# Reading a helical minibinder against ribosomal protein uL10

The most distinctive residue of this site is an arginine. It stands on a helix of the target, beside a strand carrying a lysine and a valine, so a binder here meets positive charge and greasy surface side by side. The target is large ribosomal subunit protein uL10 from Actinomycetota, part of the stalk base of the large ribosomal subunit. Every structure and binding outcome below is computed by a predictive model, not measured.

Target sequence: MARPEKVAKMENIRASFLNNSVVFLTDFAGLSVEEISNLRSSLKEKGADYKVLKNTLTLLAIKDTDYEALSRFIVGPVAAAFTSGDAMAIAKELVAYARQNPKLKLKAGYMEGRVLDANAVKSVATLPPREVLLAKVMGSMRSPIYSLHSVLSGPYRKLTYALASIADAKSQAA

Starting minibinder, 63 residues: GYSIEEIIEYFGDYAEDFGFTKEELEELLESGISPDDIEFYFEMAEVDEELAENYLEYLKENQ

In silico complex, binder last:
Amino acid sequence: MARPEKVAKMENIRASFLNNSVVFLTDFAGLSVEEISNLRSSLKEKGADYKVLKNTLTLLAIKDTDYEALSRFIVGPVAAAFTSGDAMAIAKELVAYARQNPKLKLKAGYMEGRVLDANAVKSVATLPPREVLLAKVMGSMRSPIYSLHSVLSGPYRKLTYALASIADAKSQAA
Amino acid sequence: GYSIEEIIEYFGDYAEDFGFTKEELEELLESGISPDDIEFYFEMAEVDEELAENYLEYLKENQ
């Protein structure tokens, strides 16, 4: 029998996977809090949320989903970059950061229904930039699909959205 | 203000699941730490309490 707080935390992790289309897994062992904060900020500027994942809860969260194939990479300290946007931009940022700070390790990615190992993520990051074409395609595909899928969960989804909504309201109230 | 009171109403029980009292949550928010940063702190605390405490101190210093 799972404790109620663990179920709620697992559902929060599951929502992160289900509400995004691209995931990159990293090992942050040995990074300082300044380094982690700088990485998180850089990823946020490019449209990705960086989240620390508890392995046991994450394995439960992705069970019976398309993301279950990532399970073999959920070992040791793991954090993930989640995005619904420009996957190549996020991969490039992660690879660039890892080159400057070798303690950050790229573990895996998931995009377009496929699992990428660390080498495949690095390969995606080295492709010629198609940013103009990619931005044009993504702009045309601004569908509220995620809002349809996000109706699935209870109070933890509302809690997460309420936090984001309050941050937006604070910036407006200036 | 309106946002801190709403955060505590909606997230007080959630923060208690992570070991925070509503008063501790209020103190963090009043110090200017964003809700997103508080959530990231909670995530760290689940896997590495020492790192999480270092992160919280870093957040307080960078307000």

The arginine is target Arg40. In the starting design, binder helix 3 meets it with Asp37, which forms a salt bridge, and with Phe40, which also covers Ile36, Tyr50, Lys51 and Val52. Helix 4 lies over target Val33, and helix 1 reaches target Lys9 and Asn12. This design is the first parent; each new design changes several residues of the current parent at once.

## 1. Four positions on helix 3

Asp36Phe + Phe40Glu + Glu43Asp + Glu46Ile is strongly disfavored by the calculation, so the parent stays. In the parent, Asp36 pairs with target Lys44, Glu43 with Lys51, and Glu46 with Lys9 and Lys54, while Phe40 packs around Arg40. The model finds no trustworthy placement for the new design, so there are no new contacts to compare. One likely problem is Phe40Glu, which puts a charge where an aromatic ring met Ile36 and Val52, but the four mutations cannot be separated.

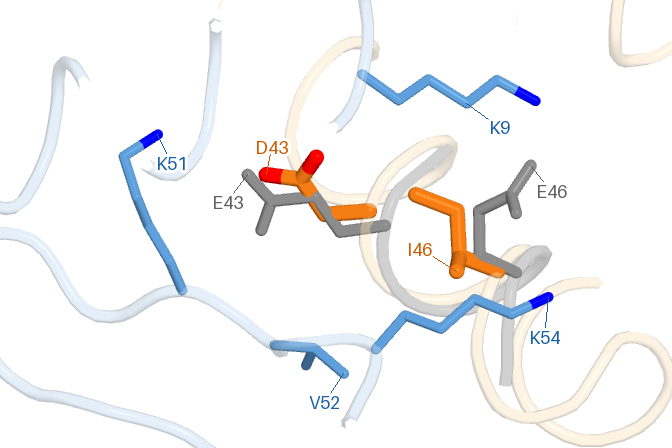
Glu46Ile and Glu43Asp near target Lys9, Lys51, Val52 and Lys54, with the variant laid onto the earlier design's pose; old side chains are gray, new ones orange and target residues blue. Here and below, any dashes link polar atoms that lie close in one sampled model; the discussion ignores those that don't recur across predictions.

## 2. Helix 1, and a tyrosine on helix 4

Glu6Asn + Phe11Tyr + Phe18Ser + Tyr58Phe leaves predicted affinity about where it was, and the parent is kept. Phe11 gives up its packing on target Leu159, Ala162 and Leu163, and Phe18 its packing on Lys9. Tyr14 trades a hydrogen bond to Asn12 for packing on Lys9. Phe58 still covers Val33, Glu34 and Ser37, as Tyr58 did, which suggests that the ring matters more there than the hydroxyl.

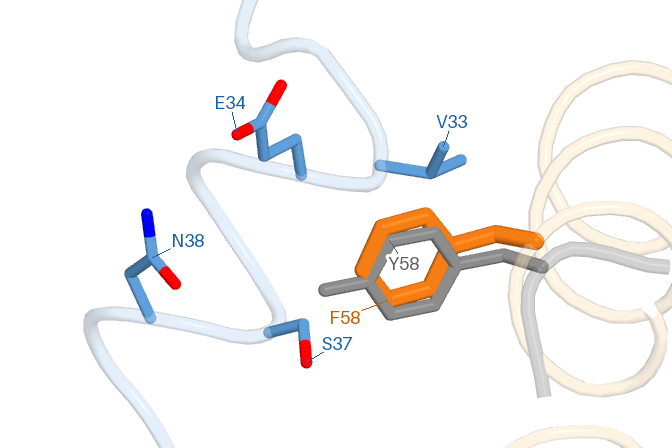
Tyr58Phe with target Val33, Glu34, Ser37 and Asn38.

## 3. Charges on helix 3

Tyr2Ile + Asp37Val + Glu39Lys + Glu43Asn is expected to hurt badly, and the parent remains. Tyr2 has no lasting contact to lose, but Asp37 pairs with target Arg40, and both Glu39 and Glu43 pair with Lys51. The new complex cannot be placed reliably. Glu39Lys probably adds to the trouble by setting a positive charge against Lys51, though its share is unknown.

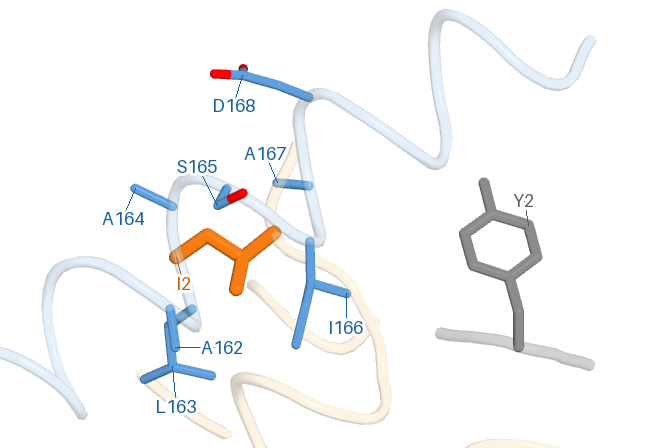
Tyr2Ile with target residues Ala162 to Asp168, the variant laid onto the earlier design's pose.

## 4. Conservative swaps at the edges

Ile7Lys + Asp36Glu + Leu51Ile + Tyr58Trp gives a poorer predicted binder, and the parent is unchanged. Trp58 keeps the neighbors of Tyr58, and Glu36 keeps the backbone hydrogen bond to target Arg40 but loses the salt bridge with Lys44. Residue 51 leaves Phe28 and Val33 for Ile36. That lost packing may explain part of the drop, although helix 1 also shifts.

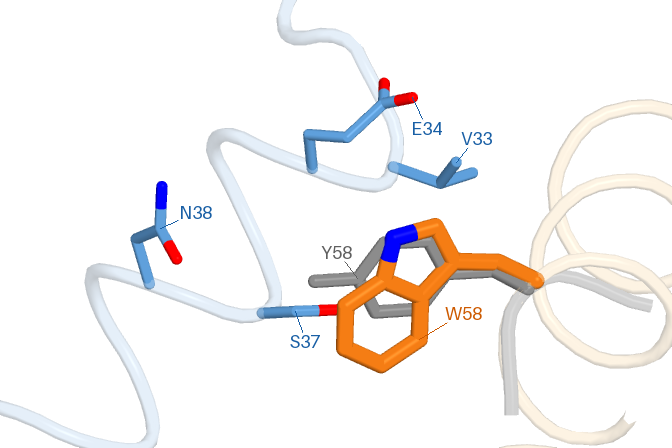
Tyr58Trp with target Val33, Glu34, Ser37 and Asn38.

## 5. Larger and more polar rings

For Phe11Trp + Glu39Trp + Phe40Tyr + Asn54Met, predicted affinity decreases sharply; the parent stands. No dependable pose emerges. Before the change, Phe40 packs among Ile36, Arg40, Tyr50, Lys51 and Val52 of the target, Glu39 pairs with Lys51, and Asn54 rests on Val33. Glu39Trp removes a negative charge facing a lysine, a plausible cost, but the design does not isolate it.

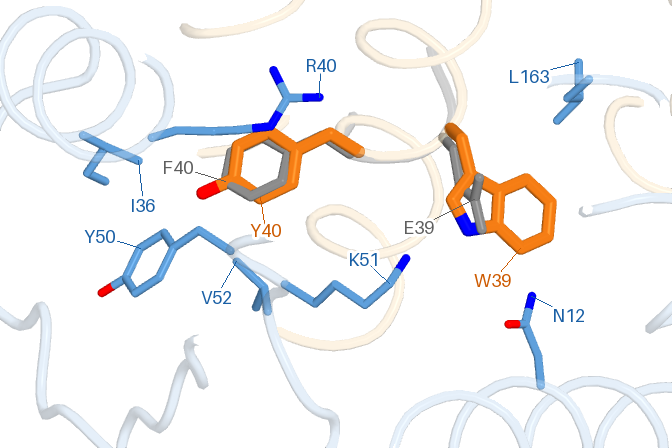
Phe40Tyr and Glu39Trp near target Asn12, Ile36, Arg40, Tyr50, Lys51, Val52 and Leu163, the variant laid onto the earlier design's pose.

## 6. Reshaping hydrophobic side chains

Tyr2Glu + Leu29Ile + Met44Tyr + Leu51Val is heavily disfavored by the calculation, leaving the parent in place. Tyr2 and Leu29 have no steady target contact in the parent, so attention falls on Met44, which packs on target Ile36, and Leu51, which packs on Phe28 and Val33. Valine is smaller than leucine and may fill that second spot less well. With no firm pose, this stays a guess.

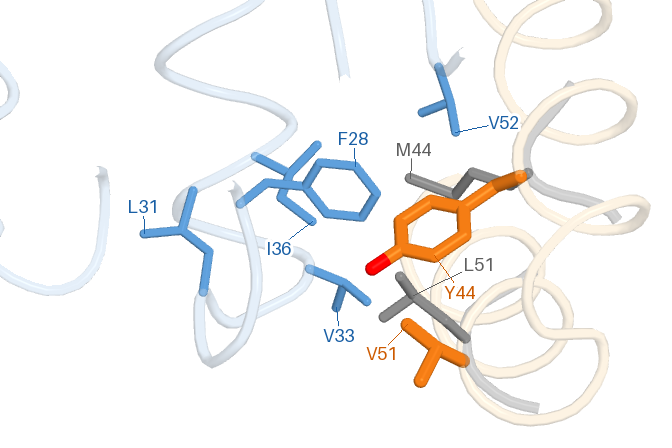
Met44Tyr and Leu51Val with target Phe28, Leu31, Val33, Ile36 and Val52.

## 7. Polar replacements on helices 3 and 4

Tyr10Leu + Pro35Glu + Met44Asp + Tyr55Gln is a far poorer predicted binder than the parent, which is retained. Pro35 packs on target Leu163, Met44 on Ile36, and Tyr55 on Val33 while hydrogen-bonding to Arg40. The model cannot settle the new complex. Met44Asp sets a charge against greasy Ile36, a reasonable suspect among several.

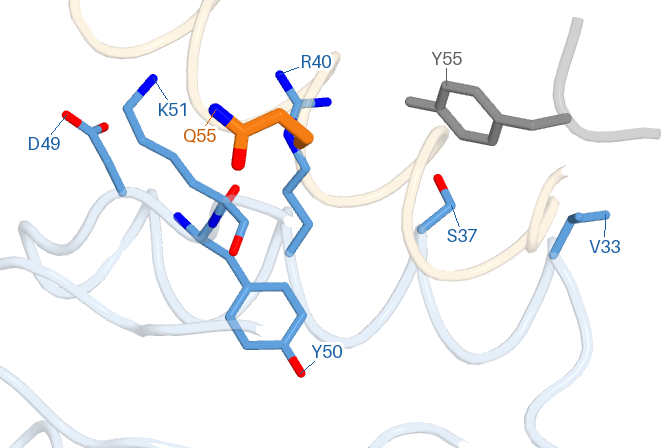
Tyr55Gln with target Val33, Ser37, Arg40, Asp49, Tyr50 and Lys51, the variant laid onto the earlier design's pose.

## 8. An aliphatic residue at position 40

Glu6Met + Ile7Phe + Phe11Tyr + Phe40Ile is expected to hurt severely, so nothing is carried forward. Phe11Tyr also appears in design 2, where predicted binding holds steady, so it is unlikely to be the sole cause. Glu6 and Ile7 only graze the target. Phe40 touches much more, and isoleucine, though hydrophobic, lacks its aromatic ring; that may be the larger loss, but no clear pose confirms it.

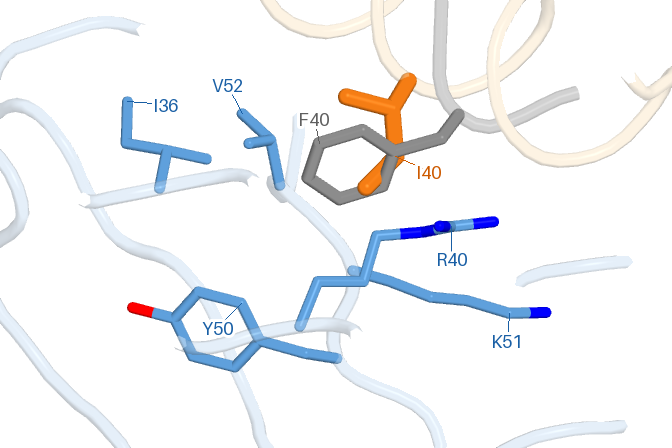
Phe40Ile with target Ile36, Arg40, Tyr50, Lys51 and Val52.

## 9. Two glutamates become aliphatic

With Phe11Leu + Leu29Asp + Glu43Ile + Glu46Val, predicted affinity falls by a large margin, and the parent stays. Glu43 pairs with target Lys51 and hydrogen-bonds to the backbone of Val52; Glu46 pairs with Lys9 and Lys54. Isoleucine and valine can do neither job, which probably matters beside so many lysines. Again the model offers no reliable arrangement to inspect.

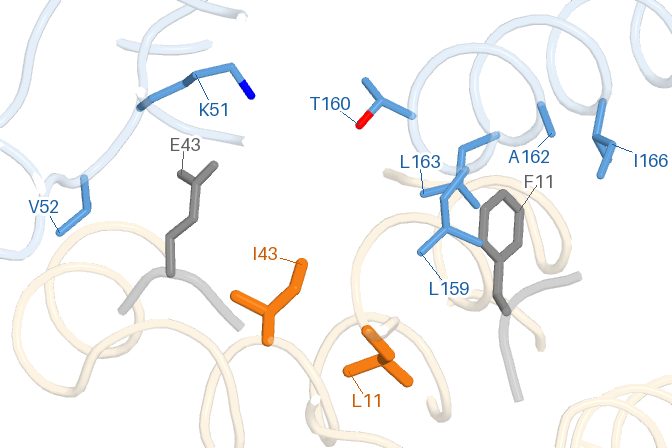
Glu43Ile and Phe11Leu near target Lys51, Val52, Leu159, Thr160, Ala162, Leu163 and Ile166, the variant laid onto the earlier design's pose.

## 10. Helix 1 again

Phe11Leu + Gly12Lys + Asp17Glu + Ala52Gly makes almost no difference to predicted binding, and the parent is kept. Leu11 loses the packing of Phe11 on Leu159, Ala162 and Leu163. Glu17 forms a salt bridge with target Lys9, where Asp17 has a backbone hydrogen bond. Lys12 and Gly52 touch nothing steadily. The new charge pair perhaps offsets what is lost nearby.

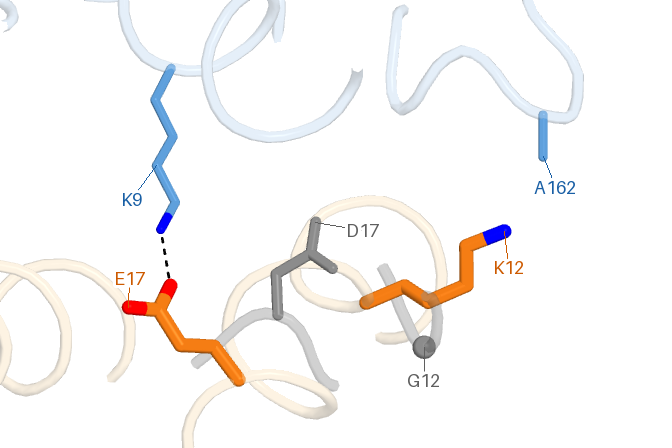
Asp17Glu and Gly12Lys with target Lys9 and Ala162, the old binder laid onto the new pose.

## 11. A proline in helix 1

Phe11Leu + Asp13Pro + Glu43Gln + Asn54Arg is favored by the calculation and becomes the new parent, carrying all four mutations. Asp13 touches nothing steadily, whereas Pro13 packs on target Glu5, Ala8 and Lys9. Gln43 gives up the salt bridge with Lys51 but keeps its side-chain hydrogen bond to the backbone of Val52. Arg54 only skims Val33. Asp17 now pairs with Lys9, although Glu16 comes close to like-charged Glu5. The added packing at position 13 may help, but no design tests it alone.

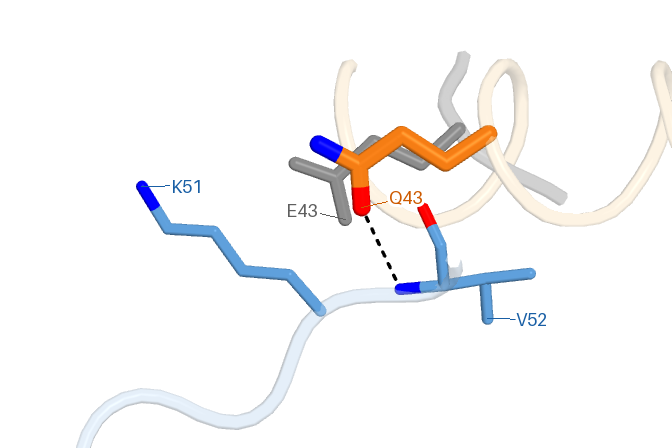
Glu43Gln with target Lys51 and Val52.

## 12. Tyrosines and positive charges

Applied to the new parent, Asp17Lys + Glu39Tyr + Phe40Tyr + Tyr55Arg is a much poorer predicted binder, so the parent holds. Asp17 pairs with target Lys9, and Tyr55 hydrogen-bonds to Arg40 while packing on Val33 and Ser37. Lys17 and Arg55 would each face a target residue of like charge, a likely source of repulsion. The pose is too uncertain to show which mutation dominates.

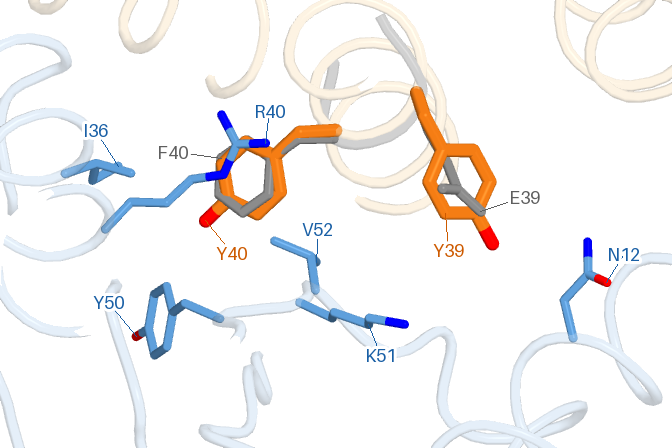
Phe40Tyr and Glu39Tyr near target Asn12, Ile36, Arg40, Tyr50, Lys51 and Val52, the variant laid onto the earlier design's pose.

## 13. Removing charge and bulk

Asp17Asn + Glu46Asn + Arg54Val + Tyr55Ala is disfavored by a wide margin, and the parent is unaltered. Asp17 and Glu46 both form salt bridges with target Lys9, and asparagine carries no charge to replace them. Tyr55Ala also removes a ring from Val33 and Ser37. Either loss could contribute; without a convincing pose they cannot be ranked.

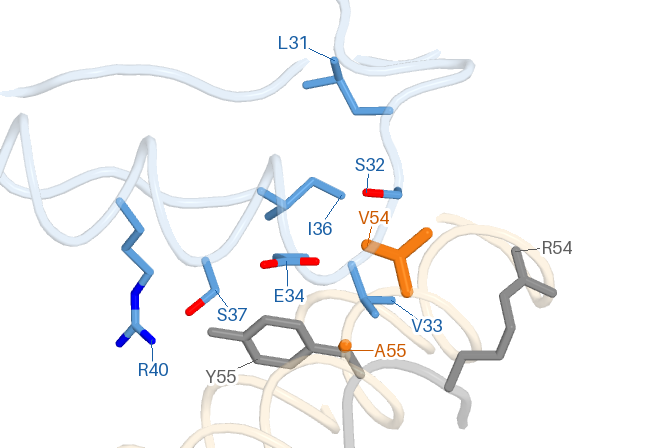
Tyr55Ala and Arg54Val near target Leu31, Ser32, Val33, Glu34, Ile36, Ser37 and Arg40, the variant laid onto the earlier design's pose.

## 14. Fine changes around Lys9 and Arg40

Tyr10Phe + Tyr14His + Asp17Tyr + Asp37Glu is expected to hurt, and the parent remains. In this parent Tyr10 hydrogen-bonds to target Asn12; Phe10 has no steady contact. His14 still packs on Lys9, but Tyr17 merely brushes it, and Glu37 only grazes Arg40 where Asp37 forms a salt bridge. Pro13 also loses Glu5 and Ala8. The weakened charge pairing is a plausible reason for the decline.

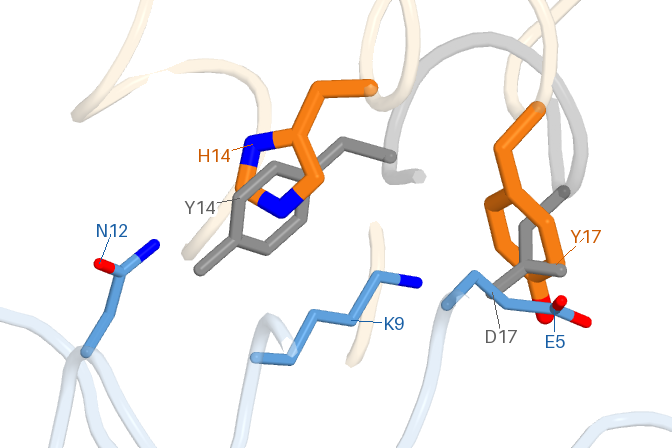
Asp17Tyr and Tyr14His with target Glu5, Lys9 and Asn12.

## 15. Isoleucines on helix 3

Tyr10Phe + Asp37Arg + Gln43Ile + Met44Ile leads to a steep predicted loss of affinity, so the parent is untouched. Asp37 pairs with target Arg40, and Gln43 hydrogen-bonds to the backbone of Val52. Arg37 would turn that attraction into a clash of like charges, probably a serious cost. The model gives no firm pose, and the other mutations may contribute.

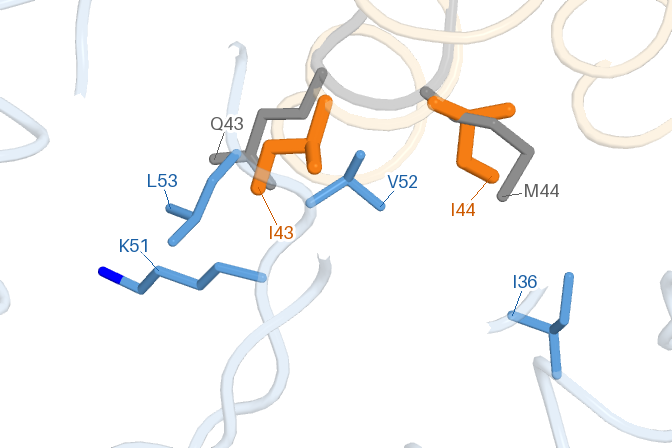
Gln43Ile and Met44Ile near target Ile36, Lys51, Val52 and Leu53, the variant laid onto the earlier design's pose.

## 16. Exchanging hydrophobic shapes

Glu39Asp + Met44Ile + Leu51Met + Ala52Gly comes out level with the parent, which is kept. Ile44 leaves target Ile36 and lightly touches Val52. Met51 packs on Phe28, Val33 and Ile36, where Leu51 meets only Phe28. Pro13, however, loses Glu5 and Ala8, and Tyr55 loses Ser37. Gains and losses may roughly cancel.

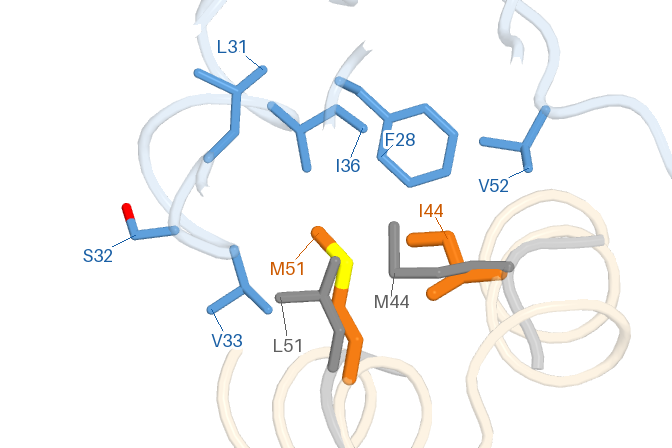
Leu51Met and Met44Ile with target Phe28, Leu31, Ser32, Val33, Ile36 and Val52.

## 17. Helix 4 without its tyrosines

Asp37Tyr + Arg54Glu + Tyr55Leu + Tyr58Lys is a drastically poorer predicted binder, and the parent stays. Tyr55 and Tyr58 both pack on target Val33, and Tyr55 also hydrogen-bonds to Arg40. Leucine cannot form that hydrogen bond, and Asp37Tyr removes the negative charge facing the same arginine. Losing both polar partners of Arg40 is a likely handicap, though no pose is clear enough to check.

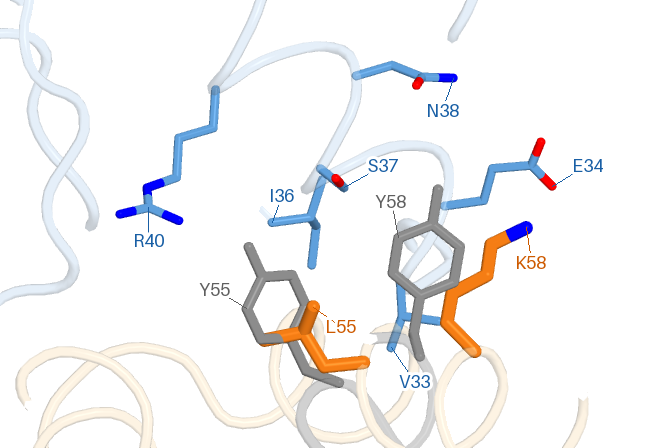
Tyr55Leu and Tyr58Lys near target Val33, Glu34, Ile36, Ser37, Asn38 and Arg40, the variant laid onto the earlier design's pose.

## 18. The start of the chain, and positions 44 and 51

For Gly1Ser + Ser3Asp + Met44Ile + Leu51Met, predicted affinity increases, and all four mutations are carried forward. Met51 again reaches Phe28, Val33 and Ile36 of the target, while Ile44 only brushes Val52. Ser1 and Asp3 touch nothing steadily. Design 16 shares the changes at 44 and 51 without a gain, so they do not account for the improvement by themselves, and the contacts do not explain the difference.

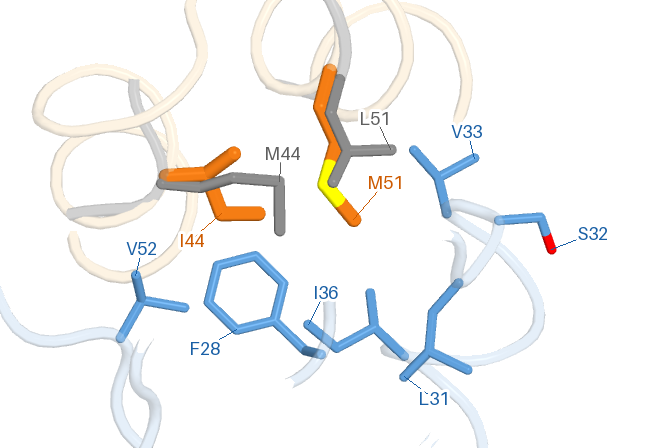
Leu51Met and Met44Ile with target Phe28, Leu31, Ser32, Val33, Ile36 and Val52.

## The best design

Design 18 is the best of the series and is predicted to bind far better than the starting design. It carries Gly1Ser + Ser3Asp + Phe11Leu + Asp13Pro + Glu43Gln + Met44Ile + Leu51Met + Asn54Arg.

Final sequence: SYDIEEIIEYLGPYAEDFGFTKEELEELLESGISPDDIEFYFQIAEVDEEMAERYLEYLKENQ

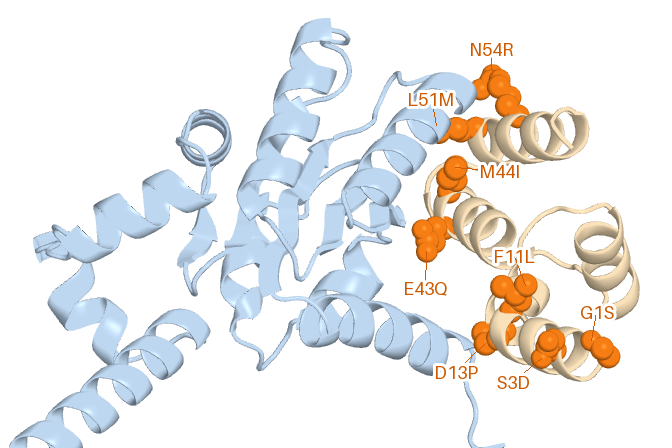
The whole final complex, with the target pale blue, the binder pale orange and the side chains that differ from the start shown as orange spheres.

## What this target wants from a binder

The predictions favor a binder that answers Arg40 with both charge and aromatic surface. Asp37 supplies the charge, and every replacement tried there, even glutamate, comes with a poorer prediction. Phe40 supplies the surface; designs with glutamate, tyrosine or isoleucine there all do much worse. Tyr55 adds packing on Val33 and a hydrogen bond to Arg40, and no substitute tried does well. At position 58 an aromatic ring seems to be what counts: phenylalanine is tolerated, while tryptophan and lysine appear only in poorer designs.

Around the lysines, the predictions favor acids at 17 and 46, both facing Lys9. Glutamate is tolerated at 17, whereas neutral or positive replacements appear only in poorer designs. At 43, a side chain that hydrogen-bonds to the backbone of Val52 seems useful: glutamate and glutamine both serve, while aspartate, asparagine and isoleucine all sit in failing combinations. At 51, methionine is the best-supported choice for Phe28, Val33 and Ile36. Position 11 is forgiving, since leucine appears in designs that hold steady or improve.

What to avoid is positive charge facing Arg40, Lys9 or Lys51, and charge or lost bulk where the binder covers Ile36 and Val33. These lessons keep their doubt: mutations always arrive in groups, so each position is judged by the company it keeps, and only single changes, followed by experiment, could settle its share.